Side-chain preferences of a nanobody modelled against a phage tail assembly chaperone

The target was a tail assembly chaperone from Caudoviricetes sp., or possibly one domain of it: MQKIKINATSIGREKPVVLPVTVANVKKTLEFQAKQYNDGKKLEKYFQDGQADTSDVDFLLDNNLVMANQLDNIVKYITDVLELTDEEVEKLNNASTNDVYTLSSEISSKFINPSGEEVEEGGTPSKPQQSINEH

The starting binder was a 114-residue nanobody: QVQLVESGGGLVQAEGSLRLSCLVSGDMFGMNPMGWYRQAPGKQREFVARIIIGGSIKYADSVRGRFTISKDNSKKTLYLQMGSLQPEDTAVYYCRLVNFGDYWGQGTQVTVSS

Predicted complex (target, then binder):
Amino acid sequence: MQKIKINATSIGREKPVVLPVTVANVKKTLEFQAKQYNDGKKLEKYFQDGQADTSDVDFLLDNNLVMANQLDNIVKYITDVLELTDEEVEKLNNASTNDVYTLSSEISSKFINPSGEEVEEGGTPSKPQQSINEH
Amino acid sequence: QVQLVESGGGLVQAEGSLRLSCLVSGDMFGMNPMGWYRQAPGKQREFVARIIIGGSIKYADSVRGRFTISKDNSKKTLYLQMGSLQPEDTAVYYCRLVNFGDYWGQGTQVTVSS
């Protein structure tokens, strides 16, 4: 069975966590990505012409709520996939937001591209032959 | 406090390529919506590309298929890979990050000669 390795030192796991690439773990990852994408889409109306006004109270409120909900989804995803203990969840909630986001990004990207190759987050708009390996 | 520093601009021949980088200081890089914008002399700043958490990416129609936005979370860097460059792509390119405020870099000049 194909496996991935995750560096989770930010929550006190000193050795890399080895996770099997199972239907269940891939499904959790796809569902997580869909939730993050759907939340992010709520901000699209503010960026359509590059003229979003950061003094706009509706934008600030929506951005804060999207970020808060995305953090909740990230903590839940990491907890579920790594099967965190209550103590480890406490460490995760006390970690920096960048560390938490980076951990979720490492986990999700490795389940999508389990070859072990490191890829940049993002996509290509029209080049199919390499886009799969870049994710 | 968030600071954005663009680099990678310069002079390039038509049909050439450039890679722009935007280094972000601060702890909020990975979660924040980010994008690239450009402003040619005498014109309004226009949208080029954006990326939002979860990987939602959008391009302006004028650059779709030629430009690629990406980010490297470990380096806290947003990228714009620009290919098949044309003289009309000549502009100052700005990186933008949005969190509790709206942050713009100082810009980097891209000049495409024919």

The site comprised helical stretches of the target at Gln36–Phe47, Phe59–Leu71 and Thr97–Ser105, together with loops around Gly50–Thr54 and Glu118–Thr124. Both chains are numbered sequentially, without an antibody numbering scheme. All structures and effects were computed rather than measured. Each design was made from, and compared with, the best one so far, termed the reference. The starting nanobody could not be placed reliably on the target.

Design 1. With R96H and G101Y in CDR3, the complex was predicted to be more stable. A defined pose emerged, in which binder His96 lay against target Gln51 and binder Tyr101 grazed target Thr54. The ring may have offered the glutamine a compact packing surface, but the edits were not tested apart. Both were carried forward.

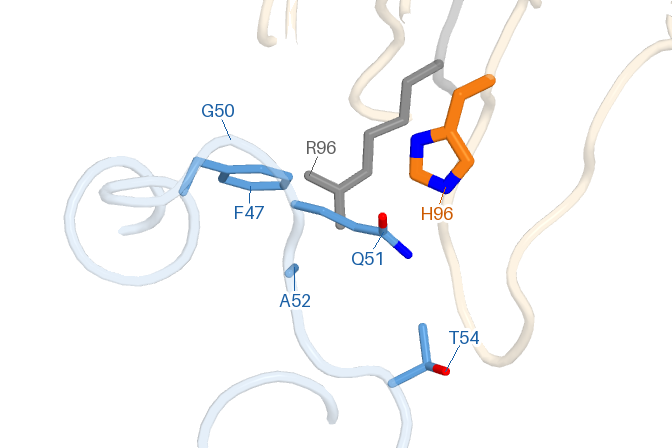
R96H near target Gly50, Gln51 and Thr54, with the old side chain in gray, the new one in orange and target residues in blue. Each close-up shows one of several predicted models, with close polar atoms joined by dashes; the discussion ignores those that don't recur across predictions.

Design 2. Introducing R50N in CDR2 and D102V in CDR3 brought a large predicted loss of binding. In the reference, binder Arg50 packed on target Phe47 and hydrogen-bonded to its backbone, while binder Asp102 hydrogen-bonded to target Thr54. Asparagine lacks the reach of arginine and valine has no polar group, which may explain why no reliable pose remained. Neither edit was kept.

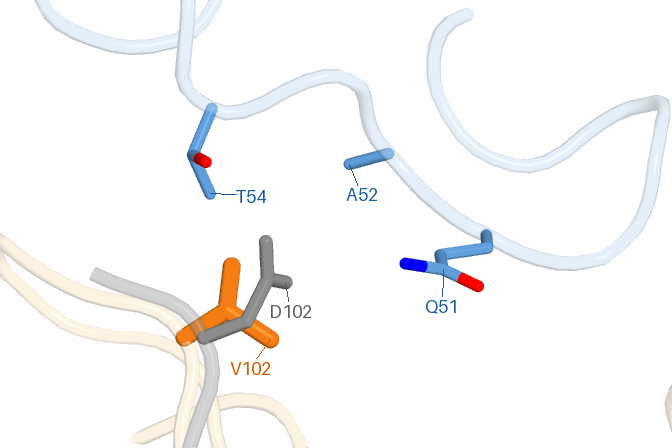
D102V beside target Gln51, Ala52 and Thr54, with the variant superposed on the reference pose.

Design 3. The mutant bearing P33S in CDR1 and V98Y in CDR3 was expected to bind about as well as the reference. Binder Ser33 touched target Phe47, as the proline had. Binder Tyr98 kept the valine's contact with target Phe59 but exchanged Phe47 for Thr54. Gains and losses elsewhere may have cancelled, and the reference stood.

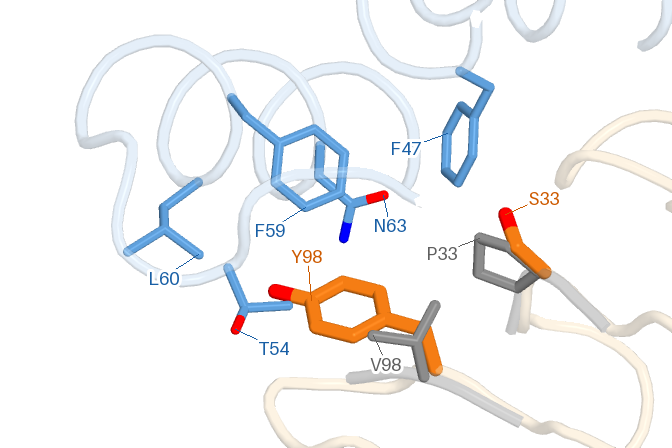
V98Y and P33S near target Phe47, Thr54 and Phe59, with the old binder superposed on the new pose.

Design 4. Compared with the reference, F29M in CDR1 and V98L in CDR3 produced looser predicted binding. Binder Phe29 had only brushed target Asn98, whereas binder Val98 had rested on target Phe47 and Phe59. Although both replacements were hydrophobic, the pose became uncertain, leaving no contacts to explain the decline. Both were discarded.

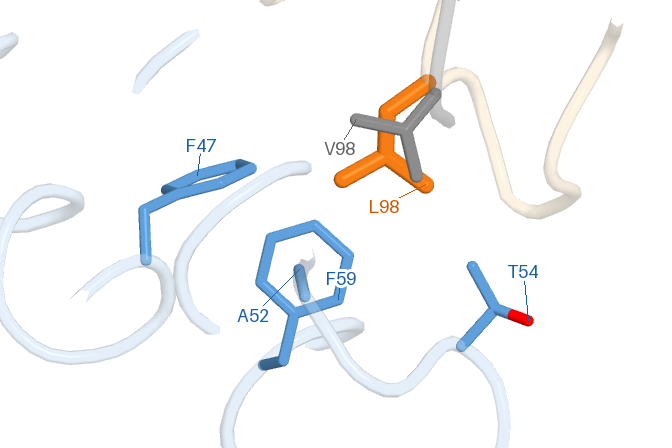
V98L near target Phe47 and Phe59, with the variant superposed on the reference pose.

Design 5. With M31L in CDR1 and I53P in CDR2, the modelled complex became more stable. Binder Leu31 occupied the methionine's place against target Met67, Leu71 and Tyr101, a greasy patch suited to either residue. Binder Ile53 had packed on target Gln70 and Tyr101, whereas Pro53 formed a backbone hydrogen bond to Gln70. Less flexible residues may have steadied the loops, though their separate contributions were unknown. Both edits entered the reference.

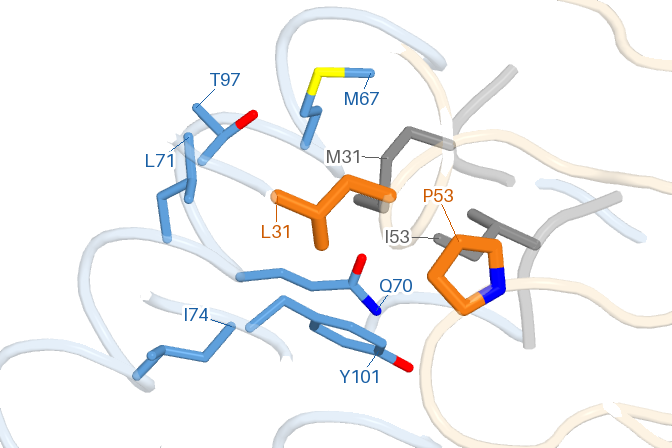
M31L and I53P near target Met67, Gln70, Leu71 and Tyr101.

Design 6. Introducing F29T in CDR1 resulted in a predicted loss of binding. Binder Thr29 packed on target Thr97, where the phenylalanine had merely skimmed target Asn98. However, binder Asp27 lost its hydrogen bond to the Asn98 backbone, and binder Val98 left target Phe47. The aromatic ring may therefore have supported the loop's shape more than it served as a contact. Phe29 was retained.

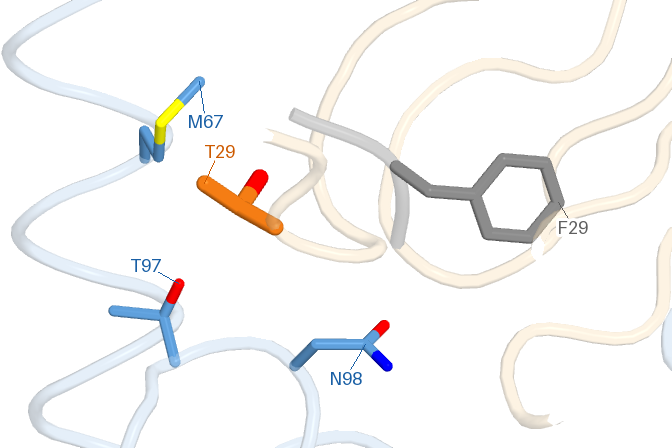
F29T near target Thr97 and Asn98, with the old binder superposed on the new pose.

Design 7. The mutant carrying L31A and P33Y, both in CDR1, was expected to bind far less avidly than the reference. Alanine is too short to fill the space of binder Leu31 against target Met67, Leu71 and Tyr101, and tyrosine may have been too bulky where binder Pro33 met target Phe47. Either could account for the absence of a credible pose. The pair was rejected.

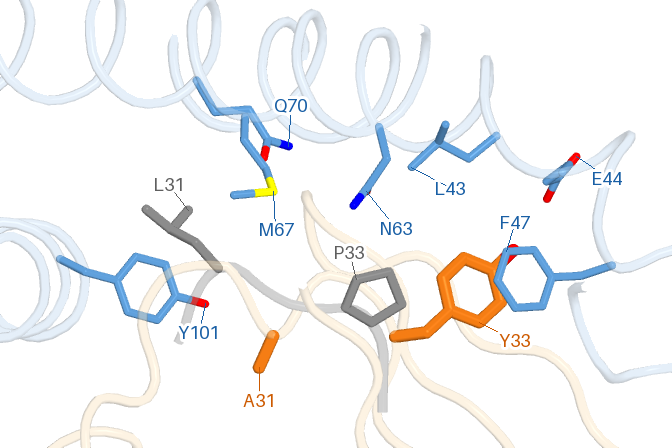
L31A and P33Y near target Phe47, Met67 and Tyr101.

Design 8. Relative to the reference, P33R in CDR1 and Y101H in CDR3 produced much looser predicted binding. No dependable pose was found. Binder Tyr101 had made only slight contact with target Thr54, so a long, charged residue replacing the proline beside target Phe47 was the more plausible cause, although this was not isolated. Neither edit was adopted.

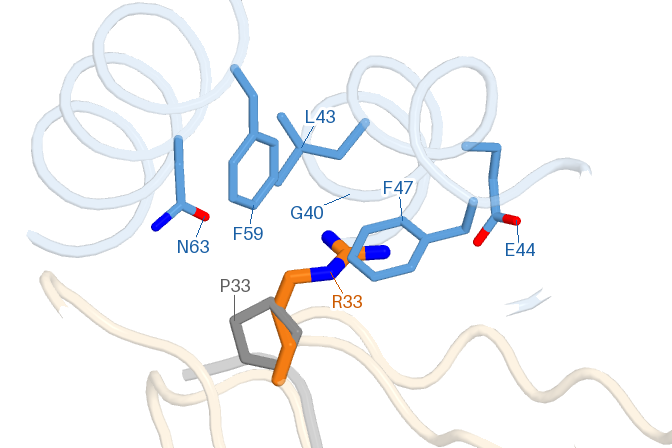
P33R near target Leu43, Glu44 and Phe47.

Design 9. With G30F in CDR1 and N99G in CDR3, the complex was predicted to be far less stable. Binder Gly30 had lain lightly against target Asn98 and Tyr101, and binder Asn99 against target Thr54, Phe59, Leu60 and Asn63. The variant could not be placed with confidence, perhaps because the ring crowded the target or the new glycine loosened CDR3. The reference was unchanged.

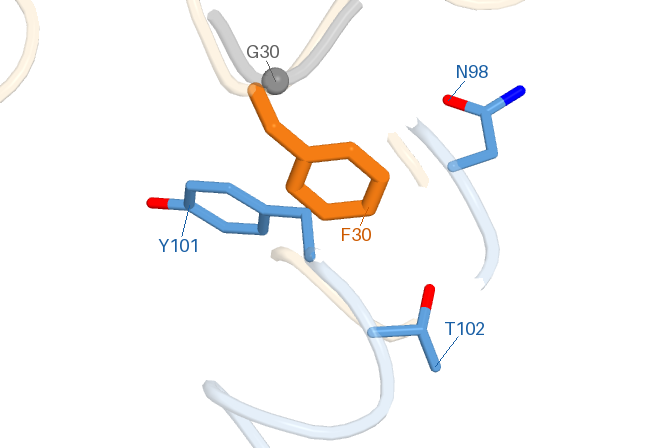
G30F near target Asn98, Tyr101 and Thr102.

Design 10. Introducing I52L in CDR2 gave a predicted improvement in binding. Binder Leu52 retained the isoleucine's packing on target Leu43, Glu44 and Phe47 while giving up Gly40. Binder Pro53 now reached target Leu43, binder Met28 reached target Met67, and binder Lys71 hydrogen-bonded to target Tyr101. Because the two residues are isomers, the gain probably came from shape, with the branch further from the backbone seating the loop better. The edit was carried forward.

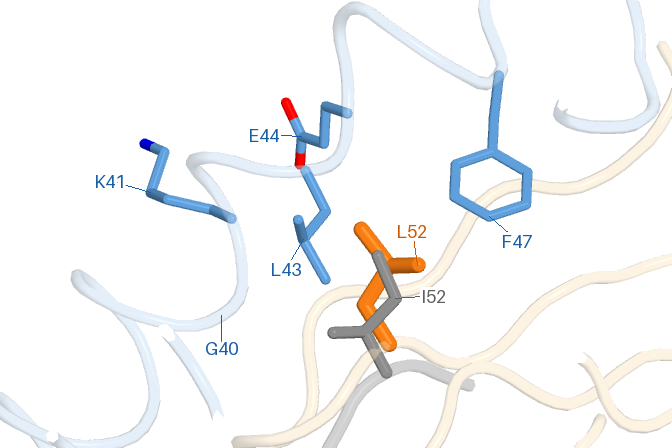
I52L against target Gly40, Leu43, Glu44 and Phe47.

Design 11. The mutant with L52F in CDR2 and F100R in CDR3 was expected to bind more avidly than the reference. Binder Phe52 presented a broader hydrophobic face to the same target residues, Leu43, Glu44 and Phe47. Binder Phe100 had packed on target Leu60, whereas Arg100 only grazed Leu60 and Thr54. Binder Gly26, Asp27 and Met28 also gained hydrogen bonds to target Asn98. The credit could not be divided between the edits, and both were kept.

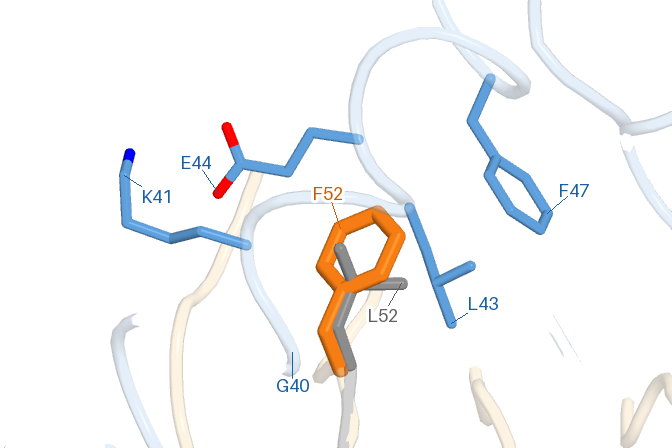
L52F against target Leu43, Glu44 and Phe47.

Design 12. Compared with the reference, G55L and S56D in CDR2 produced looser predicted binding. Binder Gly55 had skimmed target Tyr37, while Leu55 packed on target Glu121. Binder Ser56 had packed on target Tyr37 and hydrogen-bonded to target Glu44. Its replacement bonded to that tyrosine but put a negative charge beside the glutamate, a probable source of repulsion. The CDR1 bonds to target Asn98 also disappeared. Both edits were dropped.

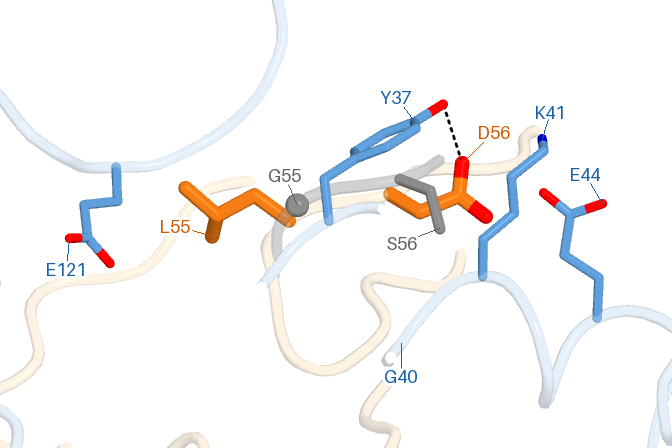
S56D and G55L near target Tyr37, Glu44 and Glu121.

Design 13. With S56K in CDR2 and V98W in CDR3, the modelled complex was less stable. Binder Lys56 replaced the serine's hydrogen bond to target Glu44 with a salt bridge. Binder Trp98 spread over target Thr54, Phe59, Leu60 and Asn63 but lost the valine's contact with Phe47, and CDR1 again released target Asn98. The larger residues may have shifted the binder enough to outweigh their local gains. Neither was retained.

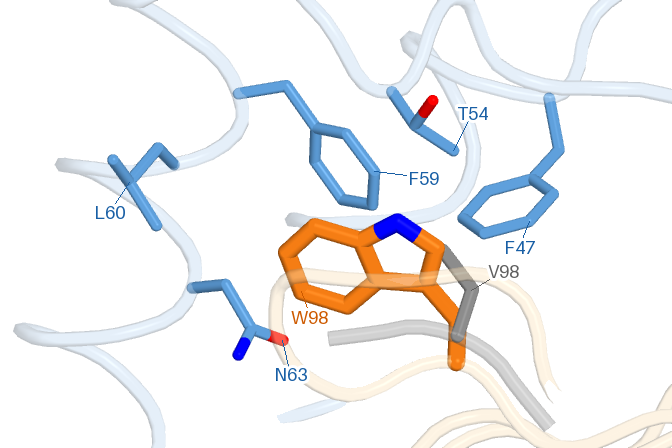
V98W near target Phe47, Phe59, Leu60 and Asn63.

Design 14. Introducing F52L and P53I in CDR2 led to a large predicted loss of binding. Binder Leu52 touched target Gly40 instead of Leu43, Glu44 and Phe47, while binder Ile53 left target Leu43 for Gln70 and Tyr101. CDR1 contacts with target Asn98 and Met67 were also lost. Leucine had packed well beside Pro53 in design 10, suggesting that the proline helped to position its neighbor. The reference stood.

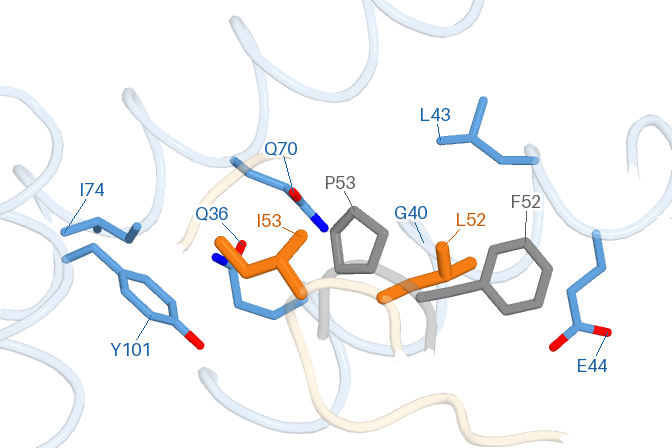
P53I and F52L near target Gly40, Leu43, Gln70 and Tyr101.

Design 15. The L31P mutant, altered in CDR1, was expected to bind less avidly than the reference. Binder Pro31 still met target Met67 and Tyr101 but, unlike leucine, fell short of Leu71. Binder Gly26 and Asp27 lost bonds to target Asn98, and binder Met28 left target Met67. Proline probably underfilled the patch and may have distorted the loop. Leu31 was retained.

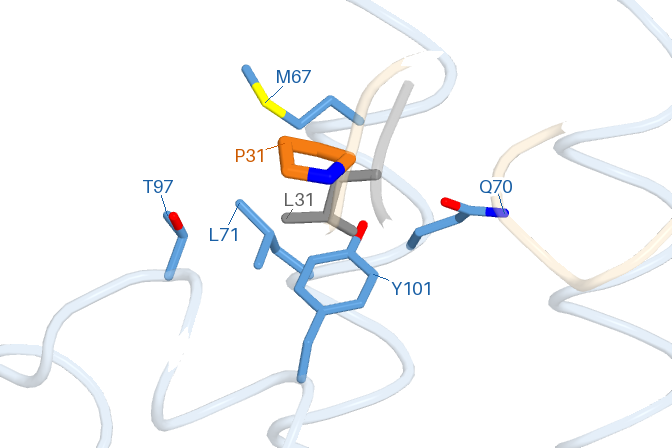
L31P near target Met67, Leu71 and Tyr101.

Design 16. Relative to the reference, R50F in CDR2 produced looser predicted binding. Binder Phe50 packed on target Phe47, as the arginine had, but could not reproduce its hydrogen bond to the backbone of target Gly50. The CDR1 bonds to target Asn98 were again absent. The position appeared to need a long side chain with a polar tip, and the edit was rejected.

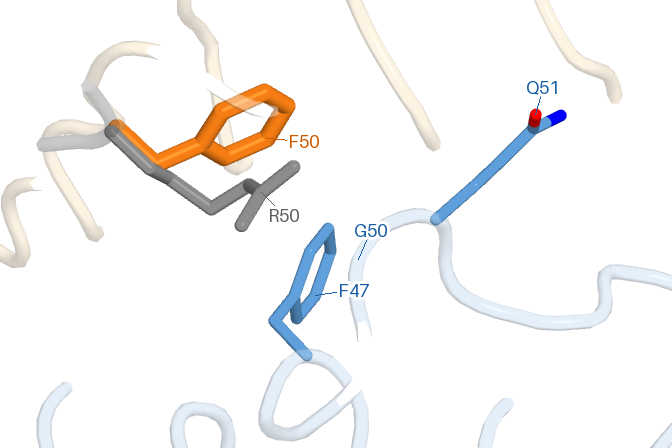
R50F near target Phe47, Gly50 and Gln51.

Design 11 was the best overall, with a confidently modelled interface and far stronger predicted binding than the start. It carried M31L, I52F, I53P, R96H, F100R and G101Y: QVQLVESGGGLVQAEGSLRLSCLVSGDMFGLNPMGWYRQAPGKQREFVARIFPGGSIKYADSVRGRFTISKDNSKKTLYLQMGSLQPEDTAVYYCHLVNRYDYWGQGTQVTVSS

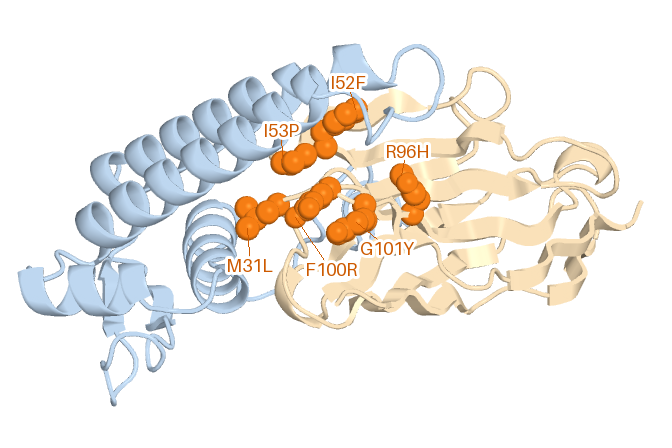
The final complex, with the target in pale blue, the binder in pale orange and side chains that differ from the start as orange spheres.

The predictions favored a binder that covered two hydrophobic patches. Target Leu43, Phe47 and Phe59 were best served by a small residue at binder position 33, leucine or phenylalanine at 52 with proline at 53, and valine at 98, although the Ser33–Tyr98 pair was tolerated. Target Met67, Leu71 and Tyr101 called for a full-sized aliphatic residue such as leucine at binder position 31.

Polar contacts surrounded this core. Binder Arg50 reached the backbone of target Gly50, binder Ser56 and Lys58 engaged target Glu44, and binder residues 26–28 held target Asn98, an attachment that weakened in designs 12 to 16. Framework Arg19 and Lys71 formed salt bridges with target Glu120 and Glu121, respectively, but were never varied.

The predictions most directly disfavored threonine at binder position 29, proline at 31 and phenylalanine at 50. On the weaker evidence of paired edits, they also argued against bulk at 30 or 33, alanine at 31, leucine or tryptophan at 98, and an acidic residue at 56 facing target Glu44.